The target was a DUF4314 domain-containing protein from Bacillaceae.

Target sequence, possibly a single domain: MTLTEAEQPTSHTVVNKKIIENIQRLYKKGLQVELLNINDKSINIPVGTKAEVVGTDDQGRIFVKLPTNRIISLHFGQDQFKLGG

Starting nanobody, numbered sequentially along the chain: QVQLVESGGGLVQPGGSLRLSCVDSRSISGFTMMNWYRQAPGKERELVAALITKTLTVYADSVKGRFTISRDNAKNTVYLQMRDLKPEDTAVYYCNLESGRPGGENPWGQGTQVTVSS

Folding the sequences together gives this model.
Amino acid sequence: MTLTEAEQPTSHTVVNKKIIENIQRLYKKGLQVELLNINDKSINIPVGTKAEVVGTDDQGRIFVKLPTNRIISLHFGQDQFKLGG
Amino acid sequence: QVQLVESGGGLVQPGGSLRLSCVDSRSISGFTMMNWYRQAPGKERELVAALITKTLTVYADSVKGRFTISRDNAKNTVYLQMRDLKPEDTAVYYCNLESGRPGGENPWGQGTQVTVSS
């Protein structure tokens, strides 16, 4: 699976080294993401919540700051979110 | 329940330094992210520094180059080294630990006051 500028991650996407490198290239600090479905049954983050990218790591995790200033990790292939907003 | 204890705050002149400490009665090695926030009277709590991964550290623009976050696992302690302090840094500083997932445990401390006054 290959990411493009228009492509958004899904919960079914297998994460590999090429996908991780694309995540790191696409999700730059300061960009906005829209949260669609966070795969964590113990939390209620409304669909459409806007969050700001603060960084990524070498395992394909995307760290974002919520409007509450809390930092959480988004997991490509588990959570649904899109660039922009 | 879990309680973090901040210390190291106080009154300091502009240009001075302080080192804040945050100690957890439990081991901090179970958390992936370690954060410092601050809140001045009448303002929203803001993120000051976050130690997110081994290679990813985030600072508020207003503190970059002056503040350094670090950890000492042997002492169950997270530090915020503050240098070149300014009156605008006056606030109650809180530490916060995160597991990383939105629904994970995220304990907070009671805060420590930092006052920078000429």

All structures and outcomes were computed predictions, with nothing measured in a laboratory.

The first mutant carried Ile52Met in the binder's CDR2, where isoleucine packed against the target's Phe63 and Ile71. The predicted consequence was weaker binding than in the starting design, which remained the current lead. No reliable pose emerged, but a compact, branched side chain may suit this hydrophobic patch better than flexible methionine.

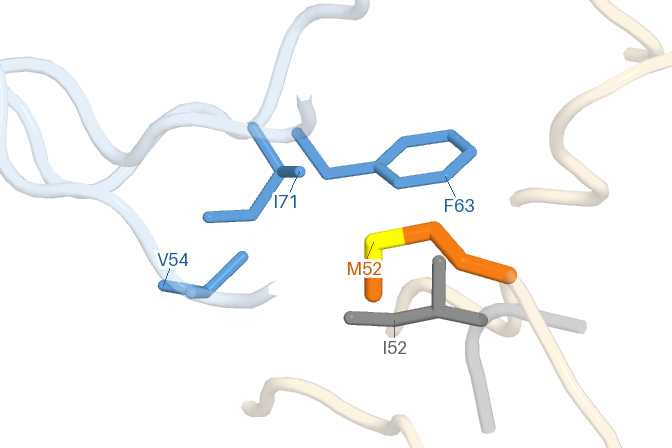
Ile52Met near target Val54, Phe63 and Ile71, with the old side chain gray, the new one orange and target residues blue, as in all close-ups. In every panel, a dashed line is a polar contact in that particular model; the text counts only contacts that most of the models share.

Gly103Asp altered a CDR3 residue whose backbone hydrogen-bonded to the target's Asp40. Predicted affinity decreased relative to the current lead. The mutant could not be placed confidently; with the loop otherwise unchanged, the new carboxylate may have sat too near Asp40.

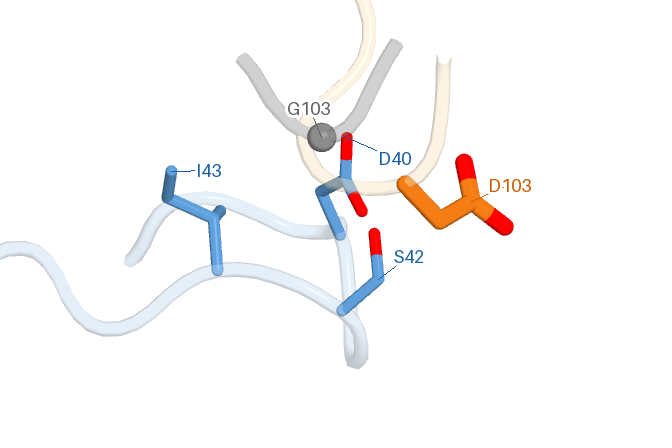
Gly103Asp laid onto the earlier pose, with target Asp40, Ser42 and Ile43.

Gly100Gln, Arg101Tyr and Asn106Gln came together in CDR3. Gly100 had hydrogen-bonded through its backbone to the target's Ser73, and Asn106 had grazed target Arg70. Arg101 had bonded to the backbone of target Asn39 and Ser73, packed against His75 and formed a salt bridge with Asp79. Modelled binding dropped, and the pose was uncertain. Losing the salt bridge was a plausible cause, though no edit was isolated.

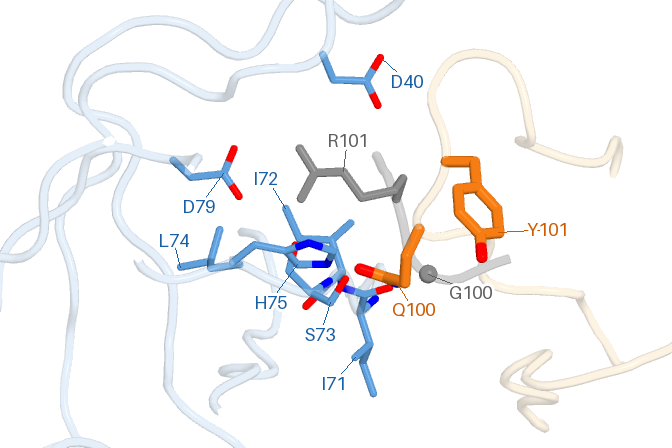
Arg101Tyr and Gly100Gln laid onto the earlier pose, with target Asp40, Ser73, His75 and Asp79.

Gly103Arg again replaced the glycine whose backbone bonded to target Asp40. This mutant was predicted to underperform the current lead and had no dependable pose. Since both charges had fared poorly, the loop as it stood may have needed glycine's small size or flexibility.

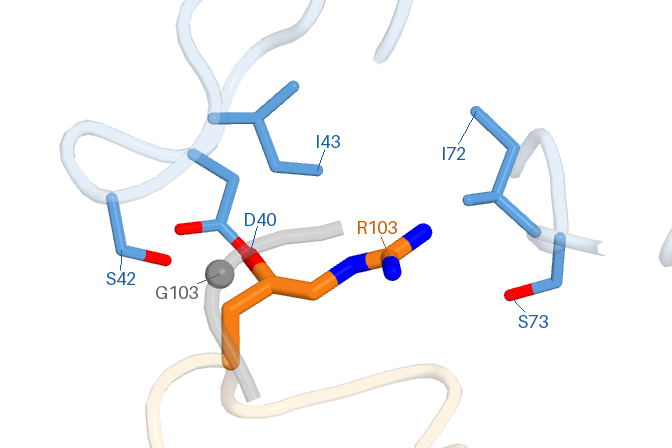
Gly103Arg with target Asp40, Ser42 and Ile43.

Thr53Tyr enlarged a CDR2 residue that rested against the target's Phe63. Under this edit, computed binding was worse. No trustworthy pose was found, although the ring may have been too bulky for the space threonine occupied.

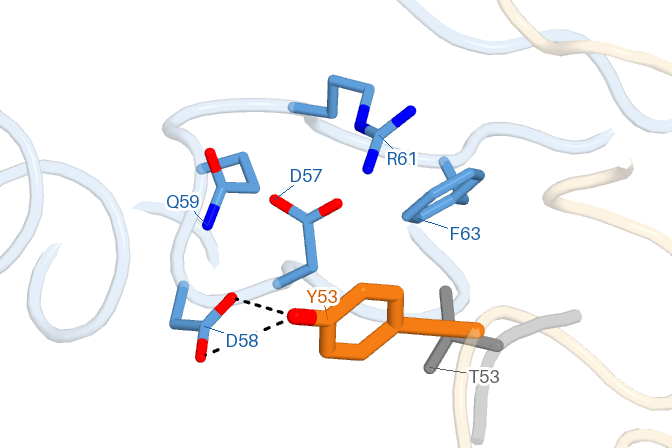
Thr53Tyr with target Asp57, Arg61 and Phe63.

Pro102Gly, Gly103Ser and Glu105Asp were combined in CDR3. Pro102 had packed against target Ile38, Asp40, Ile43, Ile45 and Ile72, with a backbone hydrogen bond to Arg70. Gly103 had bonded to target Asp40, while Glu105 made no lasting contact. The predicted verdict was steady binding, and the current lead was kept. Gly102 only brushed target Ile43, Ser103 only brushed target Arg70, and Asp105 stayed uninvolved, while the binder's Arg101 gained packing against target Asp40. Proline's extensive packing therefore appeared dispensable, at least in this combination.

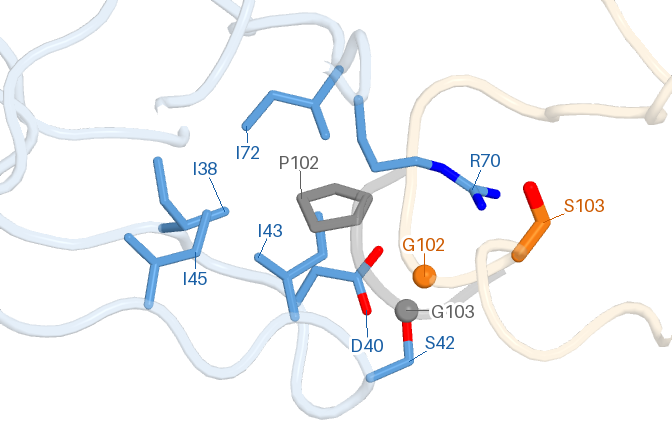
Pro102Gly and Gly103Ser with target Ile38, Asp40, Ile43, Arg70 and Ile72.

Glu98Asp shortened a CDR3 side chain that packed against the target's Arg70 and formed a salt bridge with it. The edit strengthened predicted binding, and this mutant became the current lead. Asp98 kept the salt bridge without the packing, and the backbone of the binder's Arg101 gained a hydrogen bond to the same arginine. The shorter acid probably held the charge pair with less freedom of movement and let the loop settle closer.

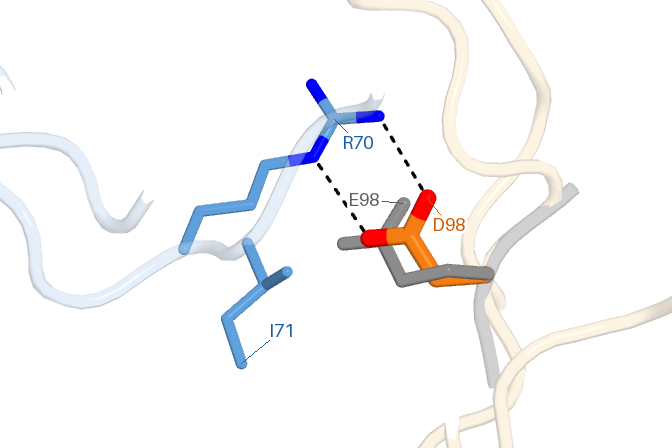
Glu98Asp with target Arg70 and Ile71.

Phe31Leu in CDR1 accompanied Arg101Lys and Gly104Arg in CDR3. Phe31 had no stable contact, Arg101 engaged target Asn39, Arg70, Ser73, His75 and Asp79, and Gly104 lightly touched target Asp40 and Arg70. Expected affinity fell below that of the current lead. In a shifted pose, Leu31 reached target Arg61 and Lys101 merely skimmed target His75. Arg104 took over the bonds to the target's Asn39 and Ser73 backbone and formed salt bridges with Asp40 and Asp79. Despite further new packing, the binder's Tyr37 lost target Asn69 and its Leu56 lost target Phe63. The acidic site seemed to favor arginine, but supplying it from another position may have pulled the binder out of register.

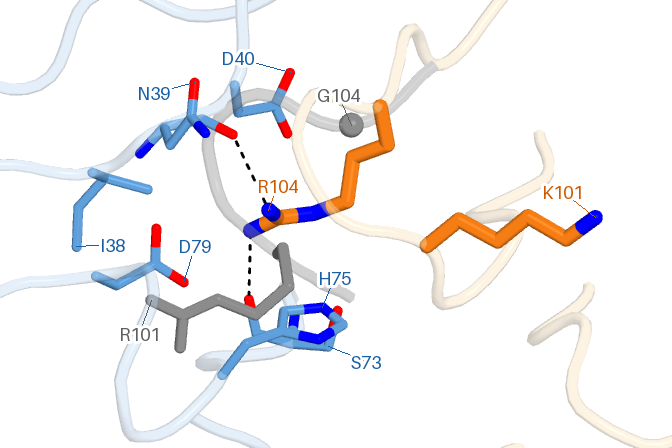
Arg101Lys and Gly104Arg, with the old binder laid onto the new pose, near target Asn39, Asp40, Ser73, His75 and Asp79.

Gly100Asn, Pro102Ser and Gly103Asp were made together in CDR3. In the current lead, Gly100 bonded to target Ser73, Pro102 lay against the target's cluster of isoleucines and bonded to Arg70, and the Gly103 backbone bonded to target Asp40 and Ser42. Predicted binding rose sharply, and all three edits passed into a new current lead.

Asn100 hydrogen-bonded to target Ser73, and Ser102 retained the backbone bond to target Arg70. Asp103 formed a salt bridge with that arginine, packed against target Ile43 and bonded to the backbone of Ser42 and Asn44. The binder's Arg101 traded its bonds to target Asn39 and Arg70 for packing and a salt bridge with Asp40, and binder Asp61 paired with target Lys29. Gly103Asp alone had been unfavorable, so context evidently mattered: removing the rigid proline may have let the aspartate turn toward Arg70.

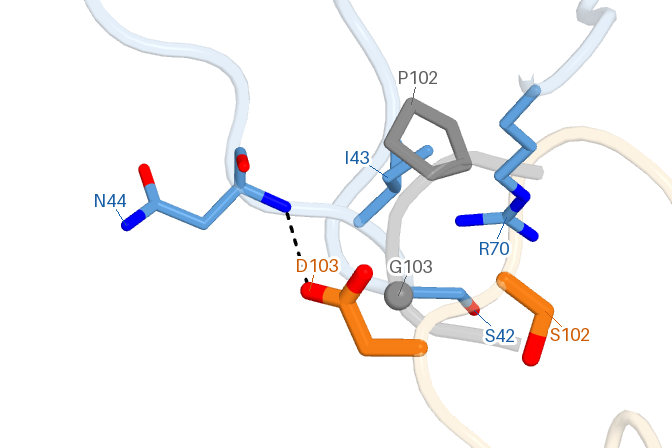
Pro102Ser and Gly103Asp, with the old binder laid onto the new pose, near target Ser42, Ile43, Asn44 and Arg70.

Val58Tyr changed a CDR2 residue that packed only against the target's Val54. The mutant outperformed the current lead in the prediction and replaced it. Tyr58 kept that contact and extended to target Lys65 and Ile71. The broad ring probably covered nonpolar surface that valine could not reach, including the hydrocarbon stem of the lysine. This apparently outweighed losing the salt bridge from binder Asp61 to target Lys29 and the packing of binder Arg101 against target Asp40.

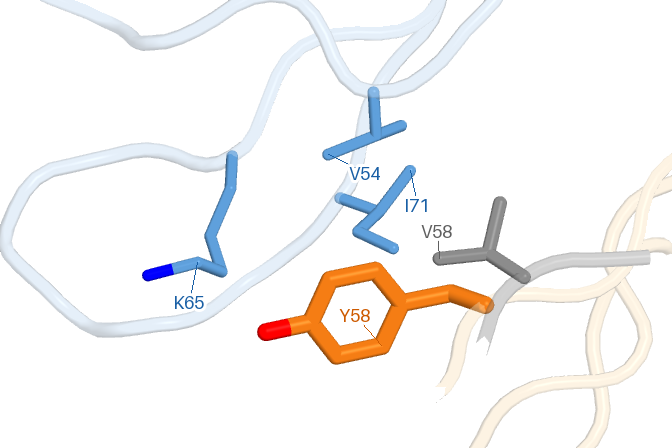
Val58Tyr with target Val54, Lys65 and Ile71.

Ile52Met in CDR2 was combined with Asn100His and Asp103Leu in CDR3. Ile52 had packed against target Phe63 and Ile71, Asn100 had bonded to target Ser73, and Asp103 had engaged target Ser42, Ile43, Asn44 and Arg70. With these edits, modelled binding was much worse. Packing nevertheless spread: on the target, Met52 added Val54, His100 reached Arg61, Phe63 and Ile72, and Leu103 met Ile43, Leu66, Arg70 and Ile72. However, position 103 lost its salt bridge and its bond to target Asn44, and the binder's Tyr37 left target Asn69. Extra packing seemingly could not replace these polar contacts, though the blame could not be assigned, and Ile52Met had already been unfavorable alone.

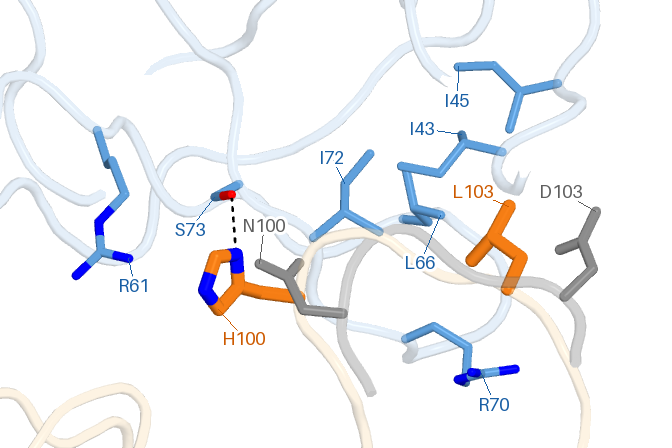
Asp103Leu and Asn100His with target Ile43, Arg61, Leu66, Arg70, Ile72 and Ser73.

Ile52Thr, Asp98Asn and Arg101Lys formed another mutant. Ile52 had rested on target Phe63 and Ile71, and Asp98 had paired with target Arg70. Arg101 had bridged target Asp40 and Asp79 while contacting Ser73 and His75. The computed verdict was greatly worsened binding, with no credible pose. A more polar residue on the hydrophobic patch, a neutralized acid and lysine's narrower hydrogen-bonding capacity could each have contributed.

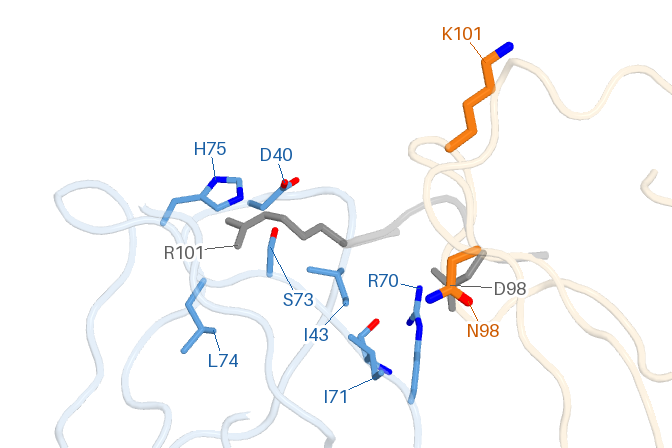
Arg101Lys and Asp98Asn laid onto the earlier pose, with target Asp40, Arg70, Ser73 and His75.

Asn100Gly removed the CDR3 side chain that hydrogen-bonded to target Ser73. Predicted binding was preserved, and the current lead kept Asn100. Gly100 bonded to Ser73 backbone to backbone instead. The asparagine thus seemed unnecessary, suggesting that the earlier large gain came mainly from Ser102 and Asp103 together.

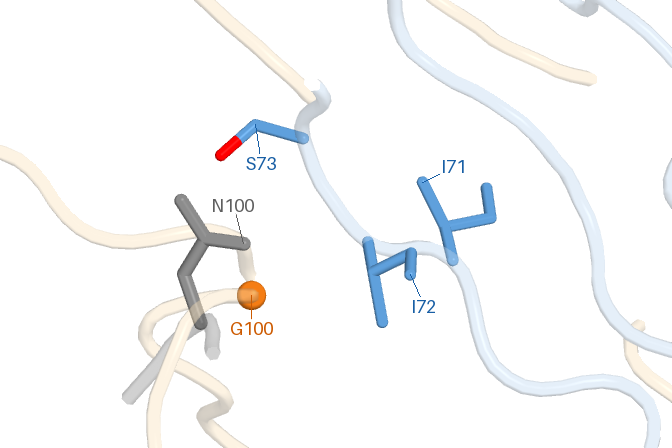
Asn100Gly with target Ile71, Ile72 and Ser73.

Thr53Phe, Asp98Asn and Arg101Gly replaced residues that respectively touched target Phe63, paired with Arg70 and bridged Asp40 and Asp79. Predicted affinity decreased steeply against the current lead, and no pose could be trusted. Removing both CDR3 charges was a likely cause, but an aromatic ring at position 53 had also been unfavorable on its own.

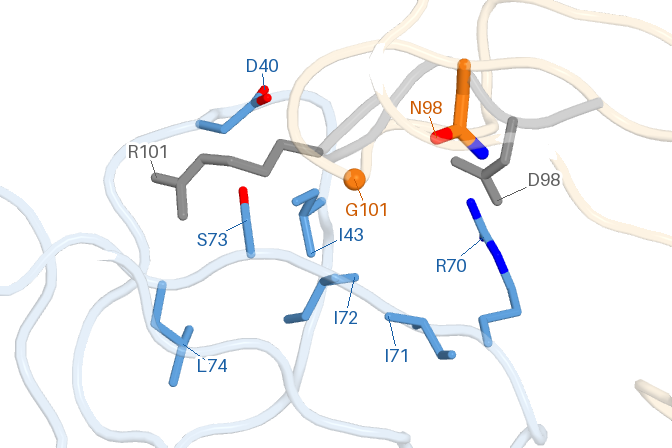
Arg101Gly and Asp98Asn with target Asp40, Ile43, Arg70 and Ser73.

Met34Lys altered a CDR1 residue with no persistent target contact. Modelled binding stayed level, and the edit was not carried forward. Lys34 made no lasting contact either, which probably explained the indifference.

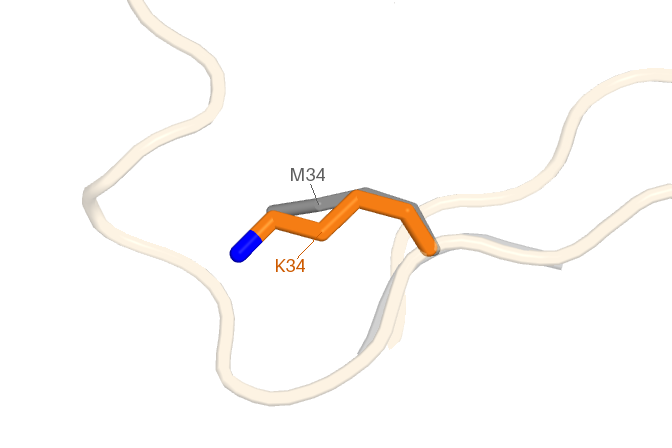
Met34Lys, with no target residue close enough to be drawn.

Tyr58Arg replaced the CDR2 ring lying across target Val54, Lys65 and Ile71. The mutant was predicted to fall far short of the current lead, and its placement was unreliable. Arginine likely gave up the ring's packing while bringing positive charge near the target's Lys65 and Lys29.

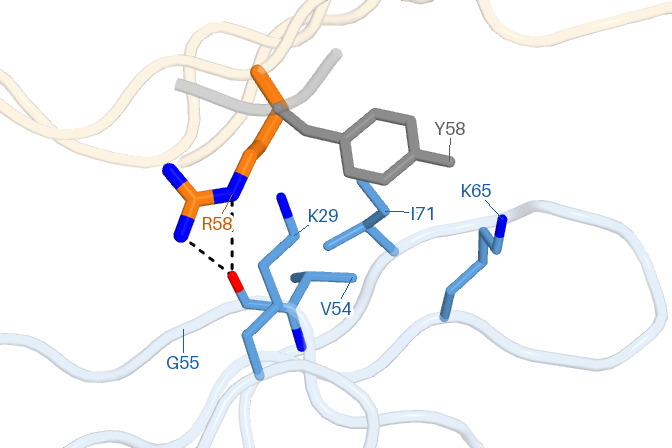
Tyr58Arg with target Lys29, Val54, Lys65 and Ile71.

Met33Gly removed a CDR1 side chain that packed against target Ile71. Under this edit, expected binding was far worse. Gly33 made no steady contact, and the binder's framework residues Tyr37 and Arg45 lost their hydrogen bonds to target Asn69. New contacts from binder Leu47 to target Asn69 and from binder Asn100 to target Arg70 apparently did not compensate. Methionine probably both covered Ile71 and helped keep the framework seated.

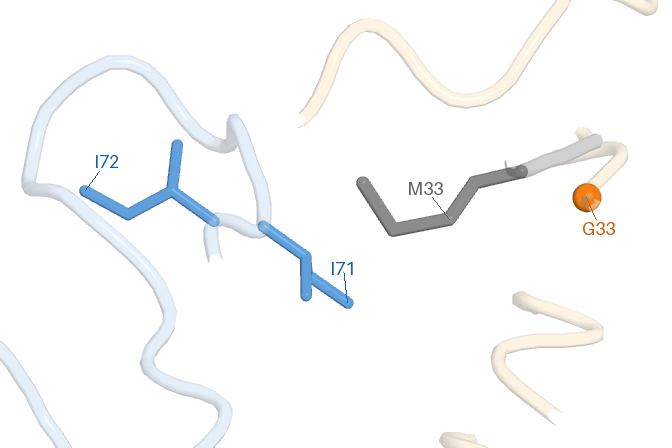
Met33Gly with target Ile71 and Ile72.

The best design overall carried Val58Tyr, Glu98Asp, Gly100Asn, Pro102Ser and Gly103Asp. It had a confidently modelled interface and was predicted to bind far better than the starting nanobody.

Final sequence: QVQLVESGGGLVQPGGSLRLSCVDSRSISGFTMMNWYRQAPGKERELVAALITKTLTYYADSVKGRFTISRDNAKNTVYLQMRDLKPEDTAVYYCNLDSNRSDGENPWGQGTQVTVSS

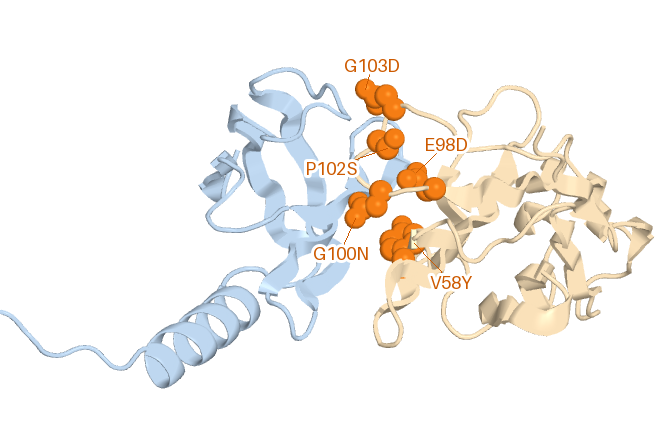
The whole final complex, with the target pale blue, the binder pale orange and side chains that differ from the start as orange spheres.

The predictions favored a binder that covered the target's hydrophobic strand surface at Val54, Phe63 and Ile71. The binder did this with Met33, Leu47, a branched Ile52, a small Thr53, Leu56 and an aromatic Tyr58, while its Tyr37 and Arg45 held target Asn69. In CDR3, the predictions favored aspartates at 98 and 103 for the target's Arg70, and arginine at 101 for the target's Asp40 and Asp79. Asp103 was favorable with serine at 102 but not in the original proline-containing loop, whereas position 100 accepted either glycine or asparagine.

The predictions disfavored removing the binder's side chain at 33, methionine at 52, an aromatic ring at 53 and arginine at 58. Every mutant that replaced Arg101 or neutralized either aspartate also fared worse, although each carried other edits. Added contacts alone were a poor guide, and the favored designs kept the CDR3 charge pairs, the hydrophobic cover and the framework's hold on target Asn69 together.